Scientist: The target is a bacterial glutaredoxin: MDTTQQRIIDIVKNNNVVLFVKGTEQLPMCGFSSSAISILRACGVENIFTFNVEDENVRQGIREYSNFPTFPQLYVKGEFIGGSDIMVEMYENGELQKVLNA

The starting minibinder is: SREEEIDRYFEELREENPILARLFRRLSSRRLPRRRLGASRRLVLVILRDELRAYLRGRGVPEEEVERLVRRRRRDYLRQYFGYADV

In silico complex, binder last:
């Protein structure tokens, strides 16, 4: 396991709600990422650890870790949940709220 | 005016934010089960609230004015798009 994978493990295991987002100083957050934050707020989550991953090597490490190709990526209690489309579906059917409150 | 700027921003946002665009399409199609309809409406309101906050803060609007405008726009959106009065 390389150093990047270990960093990802440490982040997701040490924080209850982690959201990895993709942005730069010029384009700090896209509509997918900002909407993901809003969805979490709709669930009552106030302590979101939002990580803006600027380094492409780290971004690729996160894609490999989750086996999921896009950002944002939500982790709850160390487990990968999904991206913004999955979060919308889970919010609409009540499953996201259950995962966050478990 | 400030209100005209906000109106233009929201019109652009509805088209450019892919999550909002999807949510408005779902609400228009009437394909959602009743229990999910309220959830979709809540997501629209929360997203619009947060986007308006970010927009106004980025323009240097004082926080008390930000929250006042946000509250009024939420009420207007509930009345205009969802048929709610005085929410």
């Amino acid at each position: 396991m390389d150093t990047t994978q270990q960093r990802i493990i440490d982040i997701v295991k040490n924080n209850n709600v982690v959201l990895f987002v993709k942005g730069t100083e010029q384009l700090p957050m896209c509509g997918f990422s900002s909407s993901a934050i809003s969805i979490l707020r709709a669930c009552g989550v106030e302590n979101i650890f939002t990580f803006n991953v600027e380094d492409e090597n780290v971004r690729q490490g996160i894609r490999e870790y989750s086996n999921f190709p896009t950002f944002p990526q939500l982790y709850v209690k160390g487990e990968f949940i999904g991206g913004s489309d999955i979060m919308v579906e889970m919010y609409e059917n009540g499953e996201l709220q259950k995962v966050l409150n478990a | 005016s400030r209100e005209e700027e906000i109106d233009r921003y929201f019109e652009e946002l509805r088209e450019e934010n892919p999550i909002l665009a999807r949510l408005f399409r779902r609400l228009s199609s009437r394909r959602l089960p009743r229990r999910r309809l309220g959830a979709s409406r809540r997501l629209v309101l929360v997203i619009l609230r947060d986007e308006l906050r970010a927009y106004l803060r980025g323009r240097g609007v004082p926080e008390e004015e930000v929250e006042r405008l946000v509250r009024r726009r939420r009420r207007d959106y509930l009345r205009q798009y969802f048929g709610y009065a005085d929410v």

Colleague: The structures and binding effects here are all computed, so they are presumably reasonable guesses rather than measurements.

Scientist: What does P18S+L43M+I47V do to the binder?

Colleague: Predicted affinity decreases sharply, with no reliable pose. Originally Pro18 rests on target Phe32, Leu43 on target Ile39, Val88 and Tyr91, and Ile47 on target Ser38. Reshaping them together may spoil the fit. We keep the starting design as the current lead.

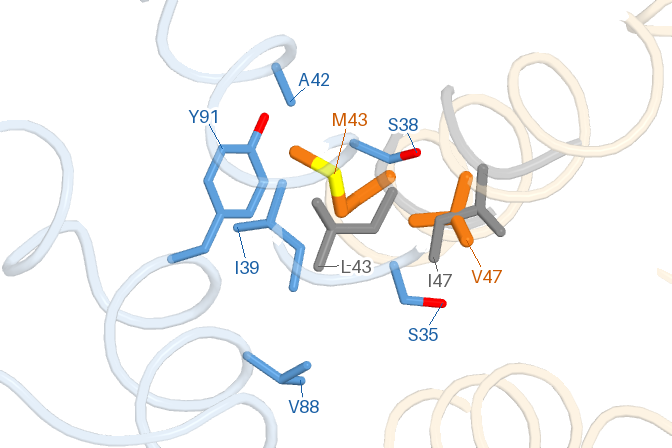
L43M+I47V overlaid on the earlier pose near target Ser38, Ile39, Val88 and Tyr91, with old side chains gray, new ones orange and target residues blue. The close-ups each come from a single predicted structure, whose polar contacts are dashed; the discussion ignores those that don't recur across predictions.

Scientist: How about R26D+A39V?

Colleague: There is a large decrease in predicted affinity, and placement becomes uncertain. Aspartate could repel target Glu92, Arg26's salt-bridge partner, while valine may crowd target Tyr91, where Ala39 fits.

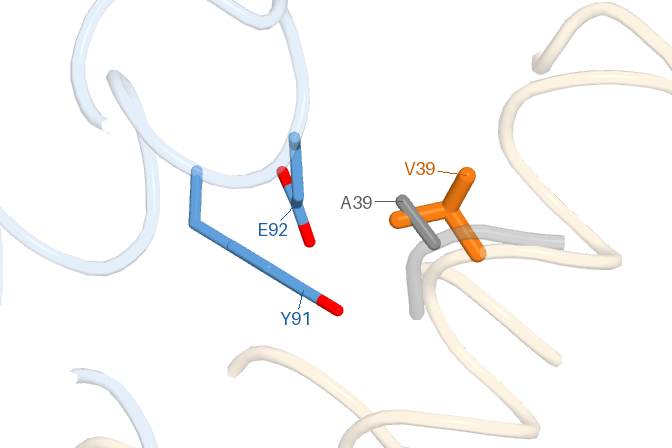
A39V beside target Tyr91 and Glu92.

Scientist: And R36L+R42E+L43I?

Colleague: Predicted affinity decreases greatly, leaving no dependable pose. In the current lead, Arg36 lies against target Glu92 and Arg42 hydrogen-bonds to target Tyr91. Losing their positive charges beside an acidic patch could hurt, as could isoleucine's different branching at 43.

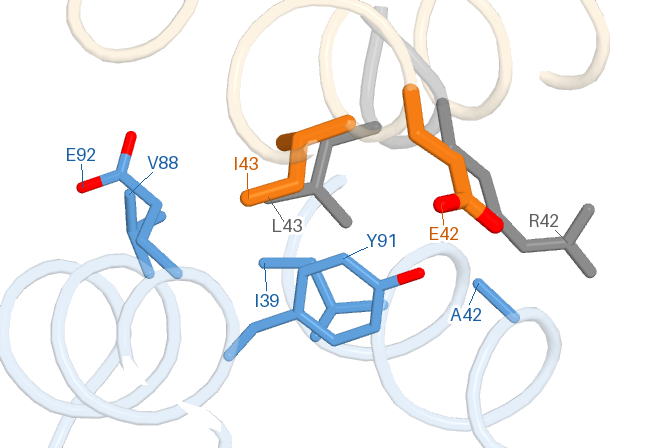
L43I+R42E near target Ile39, Val88 and Tyr91.

Scientist: What happens with P18A+R36E+L43A?

Colleague: Predicted affinity decreases steeply, and the binder has no clear position. The alanines offer less nonpolar surface to target Phe32 and the patch around target Val88, and Glu36 would bring like charge toward target Glu92.

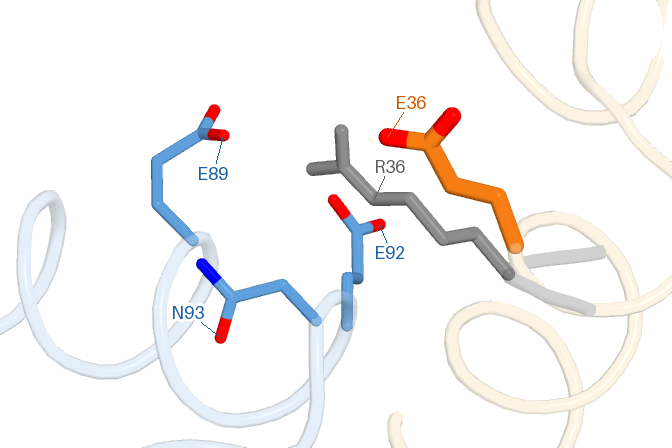
R36E overlaid on the earlier pose near target Glu89, Glu92 and Asn93.

Scientist: What about R42A+L43R?

Colleague: This round brings a large decrease in predicted affinity, without a trustworthy pose. Alanine cannot make Arg42's hydrogen bond to target Tyr91, and burying a charge in Leu43's hydrophobic site is probably costly.

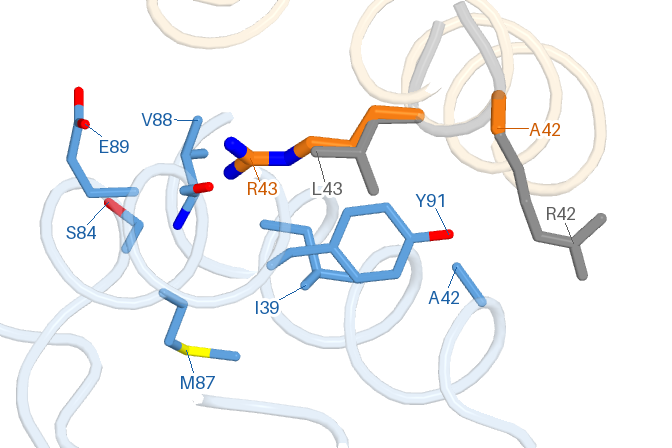
L43R+R42A overlaid on the earlier pose near target Ile39, Val88 and Tyr91.

Scientist: How does R30G+L32M+Y81H fare?

Colleague: Predicted affinity increases, making this the current lead. Loop position 30 and position 81 in helix 4 have no lasting target contact before or after. Met32, also in a loop, grazes target Glu92, whereas Leu32 made no steady contact. That hardly explains the gain.

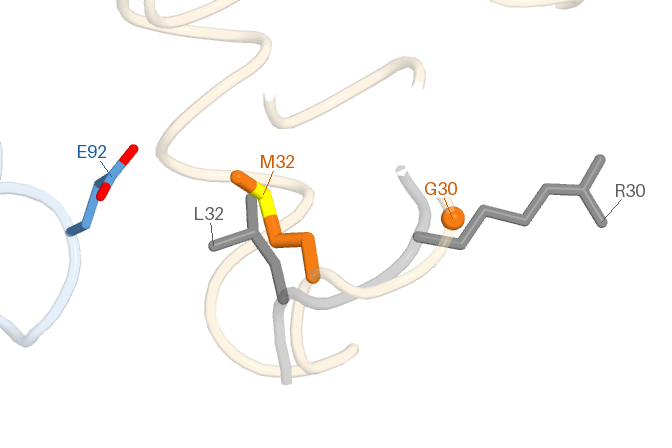
L32M+R30G with target Glu92.

Scientist: What does L37A+S40A do?

Colleague: It increases predicted affinity and becomes the current lead. Position 37 stays out of steady contact. Ser40's hydrogen bond to target Glu92 gives way to a light touch from alanine, and binder Ala39 now packs against that glutamate. Binder Arg22 loses a salt bridge to target Glu89. Alanine favors helices, so these swaps may steady helix 3.

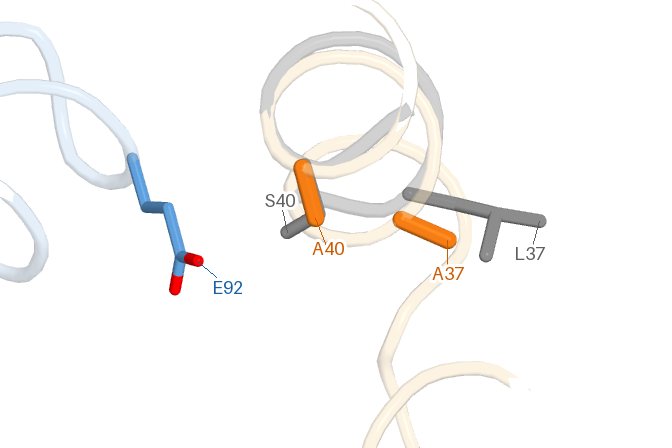
S40A+L37A with target Glu92.

Scientist: And R22S+A40M+I47V?

Colleague: Predicted affinity decreases heavily, and the pose is unresolved. Serine cannot keep Arg22's salt bridge to target Asp85, methionine adds bulk near target Glu92, and valine shortens Ile47, which rests on target Ser35 and Ser38. Any of these could contribute.

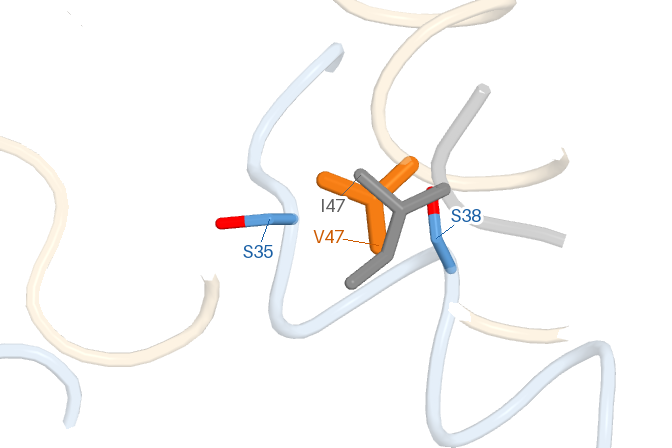
I47V near target Ser35 and Ser38.

Scientist: How about I19V+R73K?

Colleague: An increase in predicted affinity makes this the current lead. In helix 2, Val19 keeps Ile19's packing on target Phe32 and Ser35 but no longer reaches target Val88. Binder Arg22 loses its bridge to target Asp85, and position 73 has no steady contact either way. The smaller valine may seat better, but the contacts don't account for the gain.

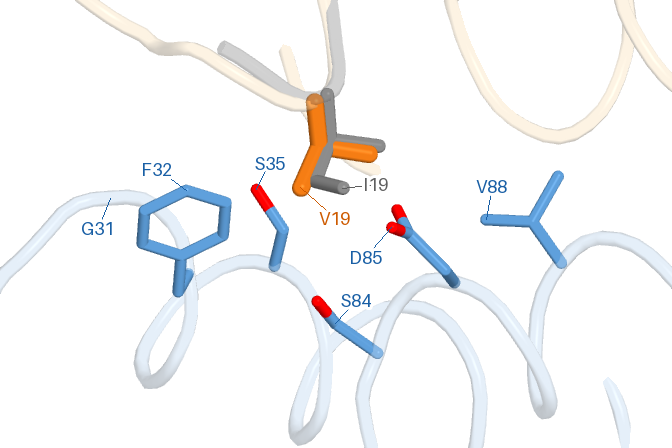
I19V near target Phe32, Ser35 and Val88.

Scientist: What comes of N17K+R42Q+I47L?

Colleague: Predicted affinity decreases greatly, with no settled pose. From its loop, Asn17 touches target Gly31 and hydrogen-bonds to target Ser35, a short reach that may not suit lysine. The other swaps alter Arg42's reach toward target Tyr91 and Ile47's shape against target Ser35.

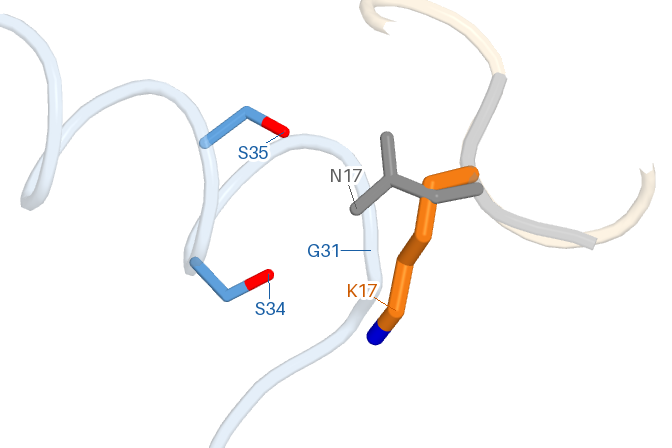
N17K near target Gly31, Ser34 and Ser35.

Scientist: And V19I+L23F?

Colleague: The decrease in predicted affinity is large. Ile19 regains target Val88 but leaves target Phe32, while Phe23 presses on target Val88 and Glu92, which Leu23 only brushed. The binder gains contacts elsewhere, including an Arg22 salt bridge to target Glu92, but Arg36 loses its own bridge there and Pro18 leaves target Gly31. Earlier leads tolerate Ile19, so phenylalanine's bulk, alone or with isoleucine, may shift the binder.

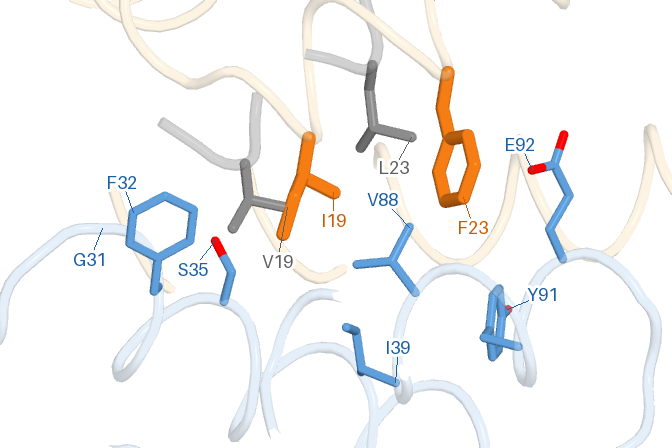
V19I+L23F near target Phe32, Ser35, Val88 and Glu92.

Scientist: What about R36M+D50G?

Colleague: Predicted affinity decreases steeply, and no convincing pose emerges. In the current lead, Arg36 pairs with target Glu89 and Glu92, while Asp50 pairs with target Arg41 and hydrogen-bonds to target Ser38. Neither replacement can make those interactions, and glycine may also loosen helix 3.

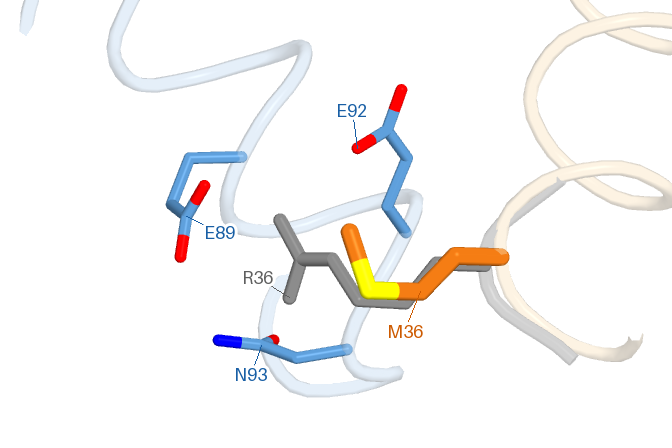
R36M overlaid on the earlier pose near target Glu89 and Glu92.

Scientist: How does R42K+R49Q+D50T fare?

Colleague: It greatly decreases predicted affinity. Lys42 only skims target Tyr91, losing arginine's hydrogen bond, and Gln49 gives up a faint contact with target Arg41. Thr50 still hydrogen-bonds to target Ser38 but cannot form the salt bridge to target Arg41, suggesting that polarity alone may not suffice there.

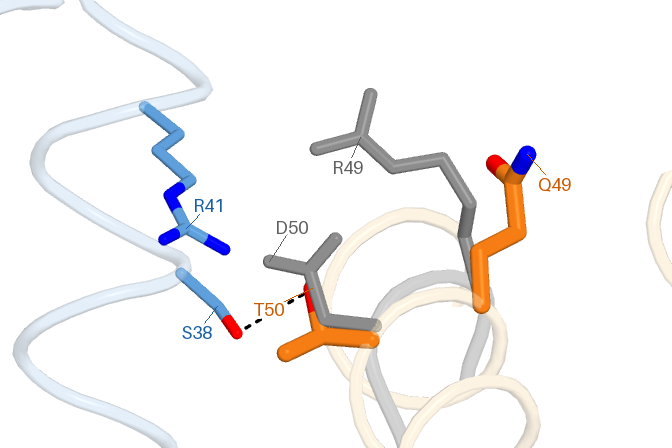
D50T+R49Q near target Ser38 and Arg41.

Scientist: And L23E+R26E+I47R?

Colleague: Predicted affinity decreases sharply, leaving the placement in doubt. Glutamates replace Leu23, near target Val88 and Glu92, and Arg26, which pairs with that same glutamate, so repulsion is plausible. Arginine may also be too long for Ile47's spot against target Ser35.

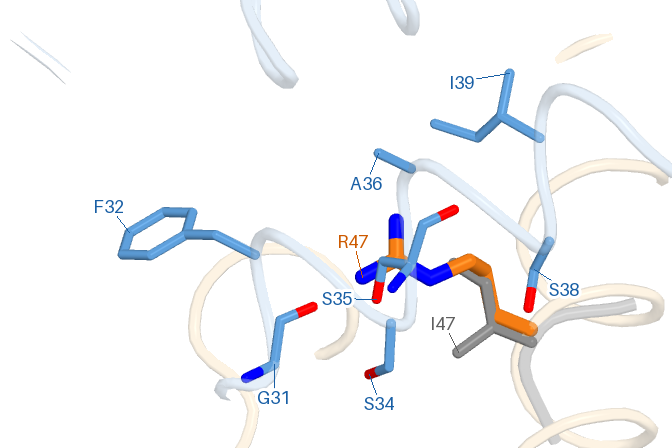
I47R overlaid on the earlier pose near target Ser34, Ser35 and Ser38.

Scientist: What does M32L+A39K+R42L do?

Colleague: Predicted affinity shows a large decrease. Leu32 grazes target Glu92 as methionine did, and Lys39 keeps alanine's packing on target Tyr91 and Glu92. Leu42 cannot hydrogen-bond to that tyrosine and hardly reaches it. This loss is a plausible cause, and binder Arg22 regaining its bridge to target Asp85 evidently doesn't compensate.

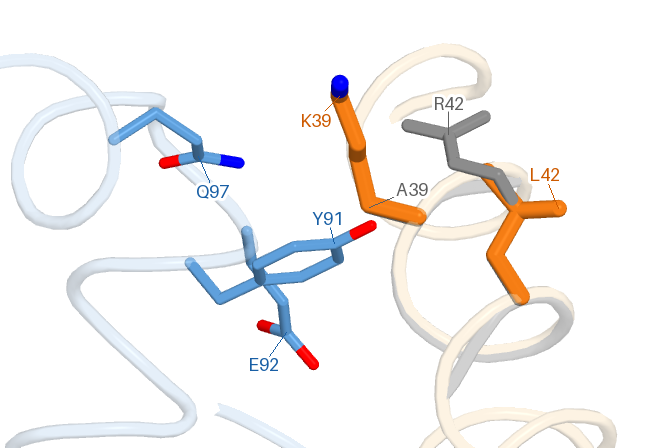
A39K+R42L near target Tyr91 and Glu92.

Scientist: How about M32N+L43V+E51N?

Colleague: Predicted affinity decreases heavily, with no reliable pose. Valine may underfill Leu43's site among target Ile39, Val88 and Tyr91, and the shorter asparagines may miss Glu51's hydrogen bond to target Ser34 and Met32's light touch on target Glu92.

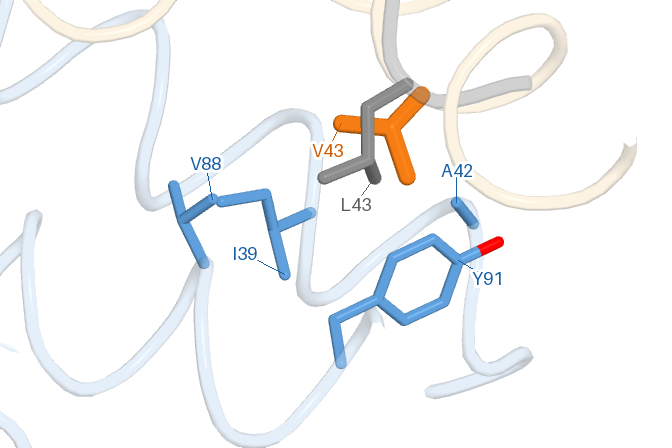
L43V near target Ile39, Val88 and Tyr91.

Scientist: Which design is best overall?

Colleague: The one carrying R30G+L32M+Y81H, L37A+S40A and I19V+R73K. Its predicted affinity is far above the starting design's, and its interface is modelled with confidence. The sequence is: SREEEIDRYFEELREENPVLARLFRRLSSGRMPRRRAGAARRLVLVILRDELRAYLRGRGVPEEEVERLVRRKRRDYLRQHFGYADV

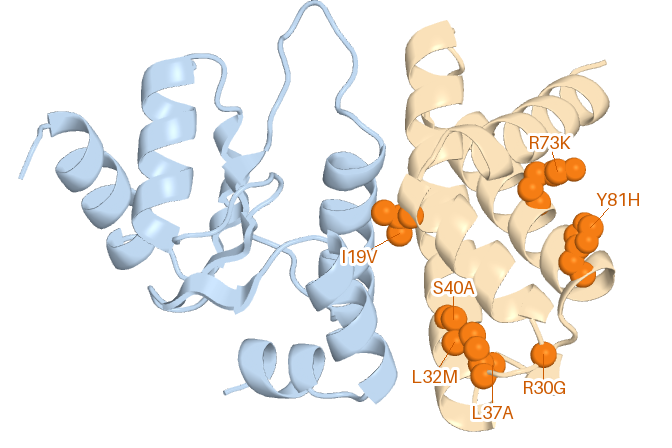
The final complex, with the target pale blue, the binder pale orange and side chains that differ from the start as orange spheres.

Scientist: So what does this target want from a binder?

Colleague: The predictions favor a close nonpolar fit flanked by matching charges, though swaps always come in groups, so individual preferences are inferences.

Binder helix 3 carries most of the interface. Leu43 sits among target Ile39, Val88 and Tyr91, with Val46 on target Ser38 and Ala42, Ile47 on target Ser35, and the small Ala39 on target Tyr91 and Glu92. On helix 2, compact Pro18 and Val19 cover target Phe32.

Around that core, the predictions favor positive Arg26 and Arg36 facing target Glu92, with Arg36 also reaching target Glu89, and negative Asp50 facing target Arg41. Hydrogen bonds link binder Asn17 to target Ser35, binder Arg42 to target Tyr91, and binder Glu51 to target Ser34.

They argue against acidic residues facing target Glu92, extra bulk at binder position 23, and replacing Arg42, Leu43, Ile47 or Asp50, even with similar residues. The predicted gains come from swaps at the edge of the interface or away from it, mostly to smaller side chains, while that core stays intact.